A lysine on one helix of the target, a putative bacterial NAD(P)H nitroreductase, meets both aromatic and acidic side chains from the CDR2 loop of a designed nanobody. Beside it lies a small hydrophobic patch, and the site extends across to the target's loops. All structures and changes in binding described here are computed predictions, not laboratory measurements.

Target sequence: MDPASITQVIRNRRSVKPGQMSDRPIDREVLDEILLNANWAPTHGMTQPWRFKIYQGQSRHELANFLAATYKTITPPESFKQAKYDKLCVNPTLAGAVIAVGMKRQESGKISELDEIMAVACAVQNMHLTATAHGLGGFWSTNGAAISDEMRDFIGLAPDDRALGLFYLGHLSGDWPSSAREDIATKVTWA

Starting nanobody: QVQLQESGGGLVQPGGSLRLSCAASGFTDSIILMRWYRQAPGEEREFVAFIFISDGETNYADSVKGRFTISRDNGKNTLYLQMNSLKPEDTAVYFCVAVRSAEPDSWGQGTQVTVSS

The two are predicted to dock like this:
Amino acid sequence: MDPASITQVIRNRRSVKPGQMSDRPIDREVLDEILLNANWAPTHGMTQPWRFKIYQGQSRHELANFLAATYKTITPPESFKQAKYDKLCVNPTLAGAVIAVGMKRQESGKISELDEIMAVACAVQNMHLTATAHGLGGFWSTNGAAISDEMRDFIGLAPDDRALGLFYLGHLSGDWPSSAREDIATKVTWA
Amino acid sequence: QVQLQESGGGLVQPGGSLRLSCAASGFTDSIILMRWYRQAPGEEREFVAFIFISDGETNYADSVKGRFTISRDNGKNTLYLQMNSLKPEDTAVYFCVAVRSAEPDSWGQGTQVTVSS
């Protein structure tokens, strides 16, 4: 195994706004690999709580309409922003695919909800790294409509489950974004 | 329907500037997002910049960041791309694109920008 290769993918991963994406379809073989690698995330108690619903082609428009309508429904009138509504109306259609991210709670309740949320986050990170290795941009949106109970129901999950957002995938047409990080030493304490 | 007409392209020397315009007509009140794309001969189209109409949020490809500025006039249906410090790599046909809810994107016919000595 080559440490340099995985380091390169990890450090090249970028959040890419849907507006920069092409809506060119994502090859099914690439989607399958992304999902397979998500399934290799670690999970306490082997509950494997991640659930995914894939929107591509015309179904992205159905998702956009639902997302915008949900934002309007759950947002008090005094807090409503037309600009946010407008963005929700189009953002899913700007990507090649959108993956709704869910968490299915294990029936026993022995594994904490926090552990299951963290496991889904690991699965999504595996998805993002795999997408990066294929030259695809990714963007994980966790806005209120995308994590709402309404979204949970819309994507076919049960009342005890959770919607954990929308992962946008798209080909980039143009340059790969650059990024920087503060020194890791400021975030590490050696015991 | 939305019709888009680009203008302002031409021949310019490296280091020079151009300002592209895109005039929108038709059902322009439904436009949510405007974009500039470019395409060099033999290449795929590439993203240059976008602007959301409602709040003016912008974003740029890294290759043009700091050199290009996307903007629009207040209350008018004209989109601009100010291109400074032009390089031969910026040579392309530049397209204006309008995005509306539940509709196919509208594309202009494009305007040629050539950066050459």
């Amino acid at each position: 195994m080559d440490p340099a290769s995985i380091t390169q993918v990890i450090r090249n991963r970028r959040s890419v706004k849907p507006g920069q994406m092409s809506d060119r379809p994502i090859d099914r073989e690439v989607l399958d690999e992304i999902l397979l690698n998500a399934n290799w995330a670690p999970t306490h108690g082997m509950t494997q709580p991640w659930r995914f619903k894939i929107y591509q082609g015309q179904s992205r428009h159905e998702l956009a309409n639902f997302l915008a309508a949900t934002y309007k429904t759950i947002t008090p009138p005094e807090s409503f922003k037309q600009a946010k509504y407008d963005k929700l109306c189009v953002n899913p259609t700007l990507a090649g695919a959108v993956i709704a991210v869910g968490m299915k709670r294990q029936e026993s309740g022995k594994i904490s909800e926090l552990d299951e949320i963290m496991a889904v986050a690991c699965a999504v990170q595996n998805m993002h790294l795999t997408a990066t290795a294929h030259g695809l941009g990714g963007f994980w949106s966790t806005n209120g409509a995308a994590i709402s109970d309404e979204m949970r129901d819309f994507i076919g999950l049960a009342p005890d489950d959770r919607a954990l957002g929308l992962f946008y995938l798209g080909h980039l047409s143009g340059d790969w974004p650059s990024s920087a990080r503060e020194d890791i030493a400021t975030k590490v304490t050696w015991a | 329907q939305v019709q888009l007409q680009e203008s302002g392209g031409g021949l310019v020397q490296p280091g020079g500037s151009l300002r592209l315009s895109c005039a929108a007509s038709g059902f322009t009140d439904s436009i949510i997002l405007m974009r500039w794309y470019r395409q060099a001969p033999g290449e795929e189209r590439e993203f240059v910049a976008f602007i959301f109409i409602s709040d003016g949020e912008t974003n740029y490809a890294d290759s043009v960041k700091g050199r290009f500025t996307i903007s629009r006039d207040n209350g008018k249906n004209t989109l601009y791309l100010q291109m400074n410090s032009l390089k031969p790599e910026d040579t392309a046909v530049y397209f204006c694109v309008a995005v509306r809810s539940a509709e196919p994107d509208s594309w202009g016919q494009g305007t040629q920008v050539t950066v050459s000595s």

Residues are numbered sequentially along each chain, not by an antibody scheme. The lysine is target K87, contacted by binder F52, D55 and E57. The patch is target V90 and L94, covered by binder I32, L33 and V99. Each round mutates the parent sequence, meaning the best-scoring nanobody so far.

## Round 1: D55→E

In CDR2, D55 rests against target A83 and forms a salt bridge with K87. Lengthening it to glutamate is expected to reduce affinity. E55 keeps these contacts, but neighbouring binder S54 loses touch with A83. The extra methylene may nudge the loop out of place.

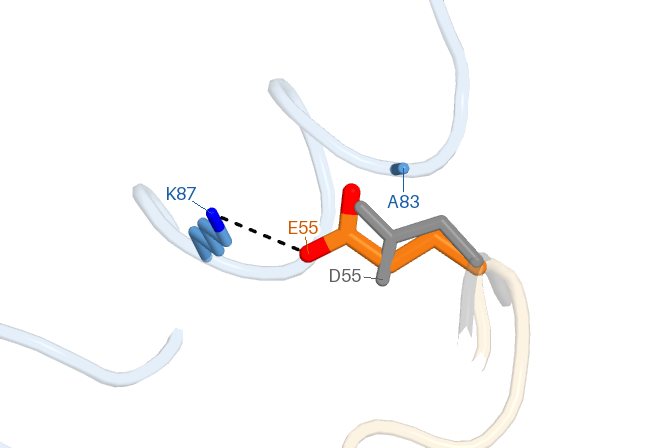
D55→E beside target A83 and K87, with the old side chain in gray, the new one in orange and target residues in blue. In every panel, a dashed line is a polar contact in that particular model; the description keeps to bonds found in a majority of the models.

## Round 2: R35→N, F50→T, S54→I

R35 in CDR1 hydrogen-bonds to the backbone of target G19 and M21. In CDR2, F50 lies against target G19, while S54 touches target A83 and hydrogen-bonds to D86. With all three mutated, predicted affinity decreases sharply. No reliable binding pose emerges, so contacts cannot show which mutation is responsible.

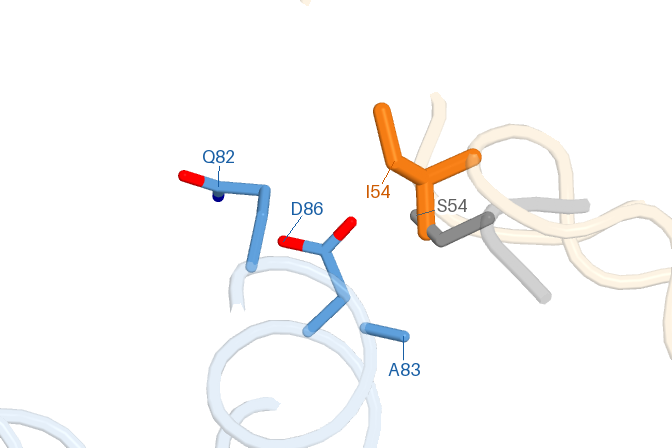
S54→I with target Q82, A83 and D86.

## Round 3: F52→K

Lysine replaces the CDR2 ring that leans on target K87. The variant scores far below the parent sequence, and its placement on the target is uncertain. A likely reason is that it trades a flat packing surface for a positive charge next to another lysine.

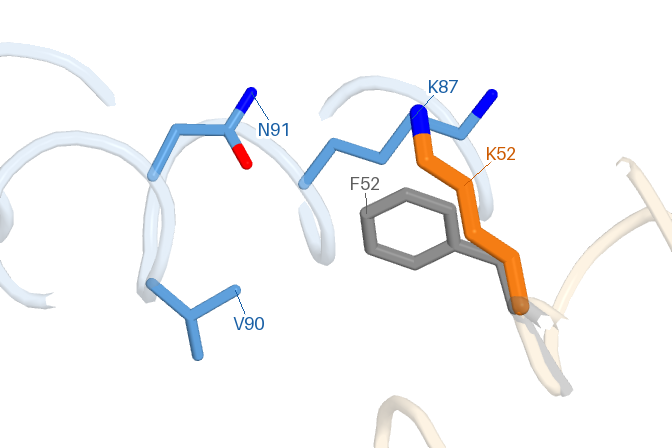
F52→K, laid onto the parent's pose, with target K87, V90 and N91.

## Round 4: V99→T

V99 in CDR3 contacts target V90 and L94. Threonine, which has a similar shape with a hydroxyl in place of one methyl, is expected to enhance affinity, and it joins the parent sequence. T99 stays against V90 but no longer packs against L94. The contacts do not explain the gain, though a partly exposed position might suit a more polar group.

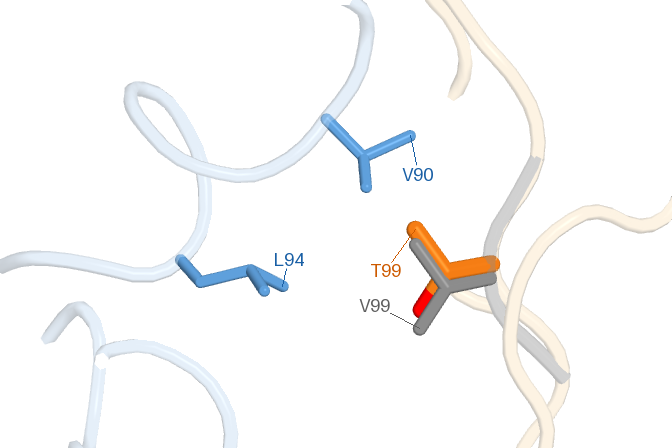
V99→T next to target V90 and L94.

## Round 5: F50→Y, D55→N, N59→I

These mutations all fall in CDR2. In the current parent, F50 touches target G19 and Q20, D55 contacts target A83 and pairs with K87, and N59 hydrogen-bonds to target Q20. Together they are expected to hurt considerably, and the complex cannot be modelled with confidence. Losing the charge that faces K87 is one possible cause, but this round does not isolate it.

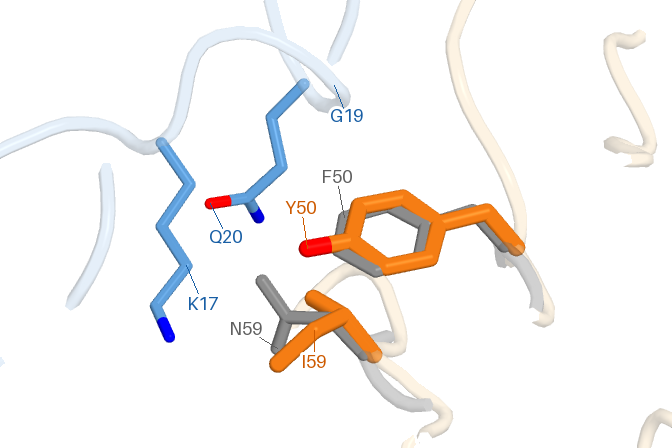
F50→Y and N59→I with target K17, G19 and Q20.

## Round 6: F52→A, T99→I, R100→F

F52 lies along target K87, while in CDR3, T99 sits against target V90 and R100 only grazes it. Predicted affinity falls steeply for the triple mutant. There is no dependable pose to inspect. Removing the ring at position 52 plausibly contributes, given round 3, although the CDR3 mutations may also matter.

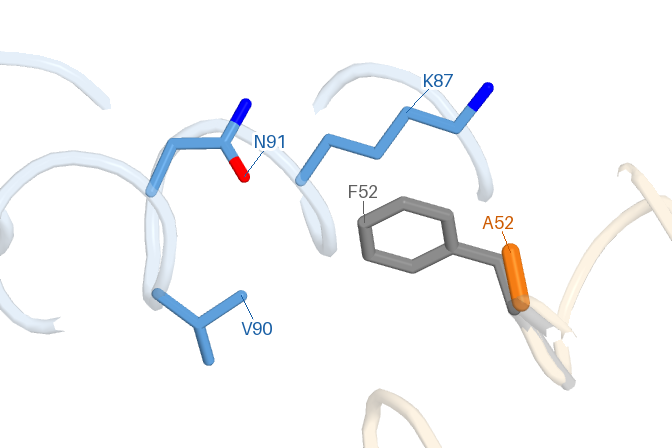
F52→A, superimposed on the parent's pose, with target K87, V90 and N91.

## Round 7: A102→N

A102 in CDR3 makes only glancing contact with target H61. With asparagine here, predicted affinity increases, and the mutation is carried forward alongside T99. N102 forms a hydrogen bond to target N65. Its amide probably helps by reaching a polar partner that alanine's methyl group cannot engage.

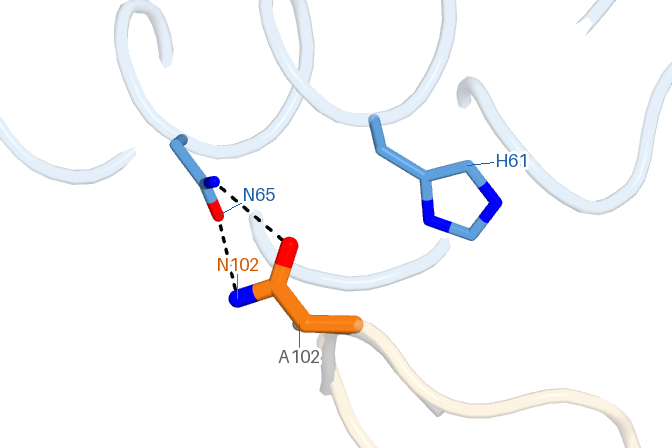
A102→N near target H61 and N65.

## Round 8: T99→I

T99, which touches target V90, now becomes isoleucine on its own. This scores below the parent sequence. I99 reaches both V90 and L94, and binder R35 gains a hydrogen bond to the backbone of target M21, so the contacts alone would suggest the opposite result. Threonine has now outscored both valine and isoleucine, which suggests that polarity suits this position better than added hydrophobic contact.

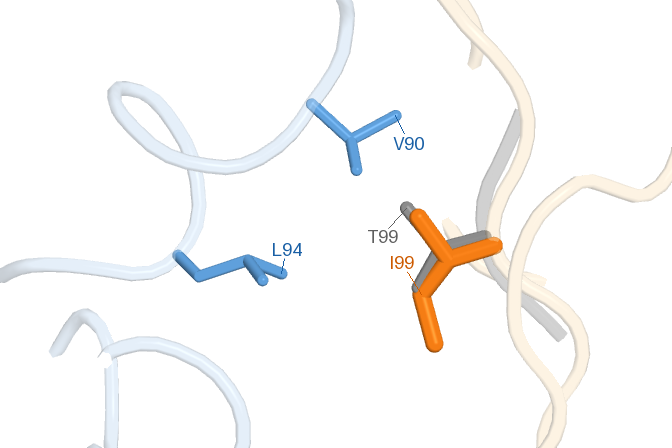
T99→I next to target V90 and L94.

## Round 9: D55→E

Glutamate is tried again, in a parent that now carries T99 and N102. Here D55 still touches target A83 and pairs with K87. Once more, the mutation is expected to hurt. E55 keeps the A83 contact but this time loses the salt bridge, while binder F52 picks up target V90. The shorter aspartate appears to fit the space better, even though the charge is the same.

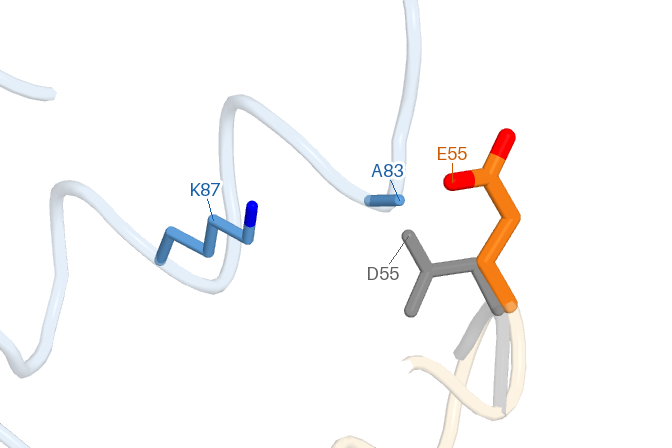
D55→E with target A83 and K87.

## Round 10: I32→H, F50→S, S54→E

I32 in CDR1 contacts target D86 and V90, F50 covers target K17 and G19, and S54 touches target A83 and hydrogen-bonds to D86. The combination is expected to reduce affinity greatly.

H32 keeps the old contacts and adds target C89, but S50 has no stable partner. E54 lies against target Q82 and A83, bringing its negative charge close to that of D86. Hydrogen bonds also disappear between binder R35 and target G19, and between binder D62 and target S178. Charge repulsion and the missing ring could both unsettle the wider interface.

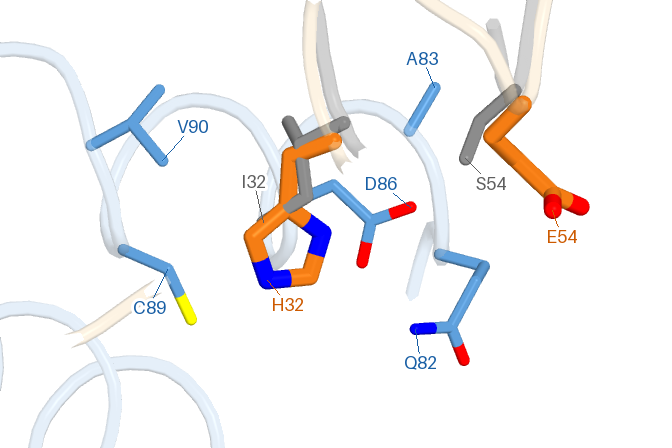
I32→H and S54→E with target Q82, A83, D86, C89 and V90.

## Round 11: F50→H

The phenyl ring over target K17 and G19 gives way to a smaller, more polar imidazole. This single mutation scores far below the parent sequence. H50 retains only G19, and hydrogen bonds are lost from binder R35 to the target G19 backbone and from binder D62 to the target S178 side chain. A larger, less polar ring probably helps seat this whole side of the nanobody.

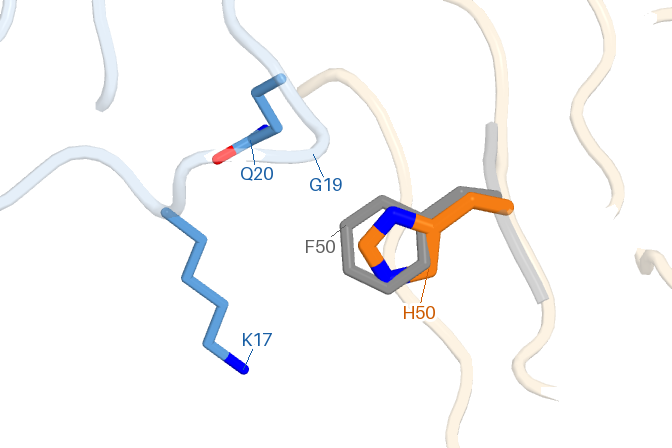
F50→H beside target K17, G19 and Q20.

## Round 12: F50→Y, N59→I, N102→S

F50 rests on target K17 and G19, N59 now just brushes target K17 and Q20, and N102 hydrogen-bonds to target N65. Predicted affinity is essentially unchanged, and the parent sequence is retained.

Y50 contacts G19, I59 packs against Q20, and S102 preserves the bond to N65. Each may be an adequate substitute, or gains and losses may cancel. Since F50→Y and N59→I also appear in round 5, D55→N becomes the likelier cause of that drop, although the backgrounds differ.

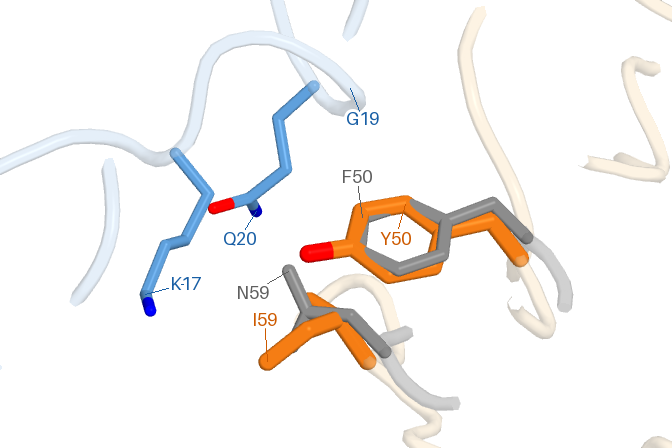
F50→Y and N59→I near target K17, G19 and Q20.

## Round 13: D55→M

Methionine puts an uncharged, flexible chain where D55 meets target A83 and K87. The result is a large decrease in predicted affinity. M55 still touches A83, and binder F52 gains contact with target V90, but the salt bridge is gone. Hydrophobic packing seems a poor replacement for the charge pair.

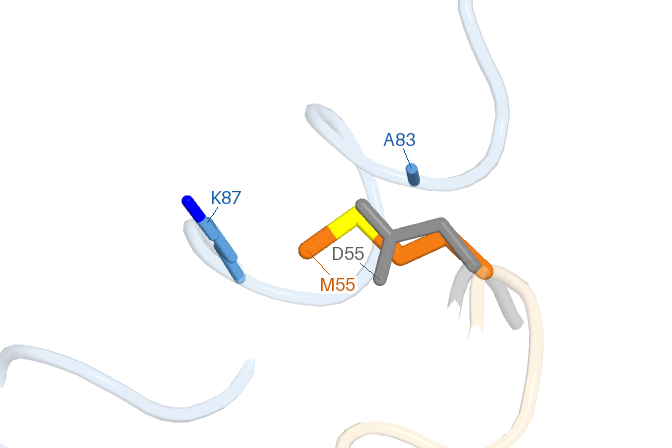
D55→M with target A83 and K87.

## Round 14: F52→W, S54→M, E103→S

F52 leans on target K87, S54 touches target A83 and hydrogen-bonds to D86, and E103 in CDR3 skims target H61. This variant scores above the parent sequence and replaces it.

W52 spans target K87, V90 and N91. M54 gives up the hydrogen bond and lies against target Q82 and A83, while S103 remains at the fringe near H61. Broader packing along the helix is a reasonable explanation, but no single mutation can be credited.

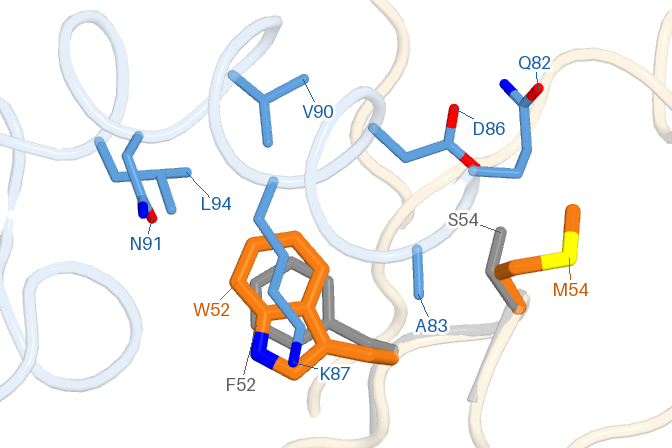
F52→W and S54→M with target Q82, A83, D86, K87, V90, N91 and L94.

## Round 15: D55→Q

In the new parent, D55 keeps its contact with target A83 and its salt bridge to K87. Glutamine is expected to hurt severely, so aspartate stays. The variant has no trustworthy pose, but the outcome fits the other mutations here: glutamine is both longer than aspartate and uncharged.

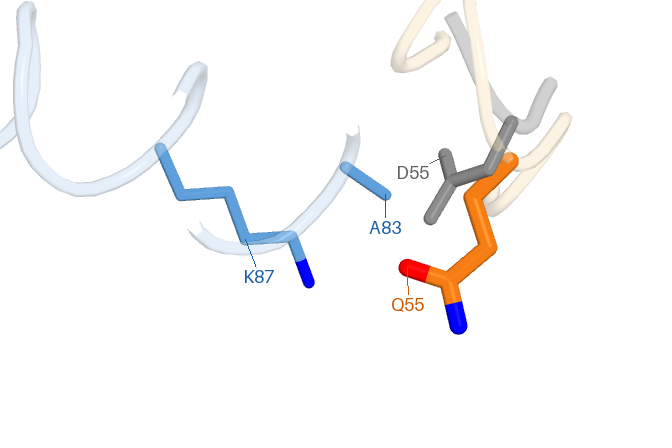
D55→Q beside target A83 and K87.

## What the predictions favor

The best design carries V99→T, A102→N, F52→W, S54→M and E103→S. It scores far above the starting nanobody, and its interface is predicted with confidence.

Final sequence: QVQLQESGGGLVQPGGSLRLSCAASGFTDSIILMRWYRQAPGEEREFVAFIWIMDGETNYADSVKGRFTISRDNGKNTLYLQMNSLKPEDTAVYFCVATRSNSPDSWGQGTQVTVSS

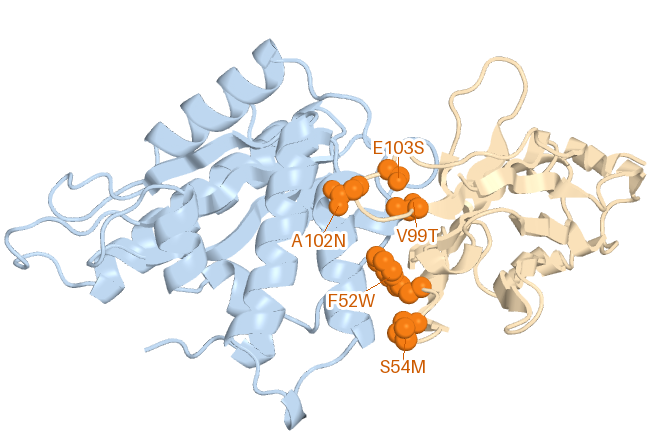
The final complex, with the target in pale blue, the binder in pale orange and side chains that differ from the start as orange spheres.

The predictions favor a binder that surrounds target K87 with negative charge and an aromatic ring. Aspartate is preferred at binder position 55, and E57, never varied, pairs with target K17 and K87. Position 52 suits a large ring, with tryptophan scoring best in the company of M54 and S103. Position 50 favors phenylalanine against target G19, and tyrosine is tolerated in one combination.

In CDR3, the preference is for modest polar side chains: threonine at 99 against target V90, and a hydrogen-bonding residue at 102 for target N65. Binder I32 and L33 cover the hydrophobic patch. Further hydrogen bonds run from binder R35, Y37 and N59 to target G19, M21 and Q20, and from framework D62 and S63 to target S178 and D175, though none of these binder residues is tested alone.

The changes to avoid, by these predictions, are lengthening or neutralizing D55, replacing the ring at 52 with lysine, putting a smaller polar residue at 50, and making 99 more hydrophobic. An acid at 54, close to target D86, is also suspect, although it appears only alongside other mutations.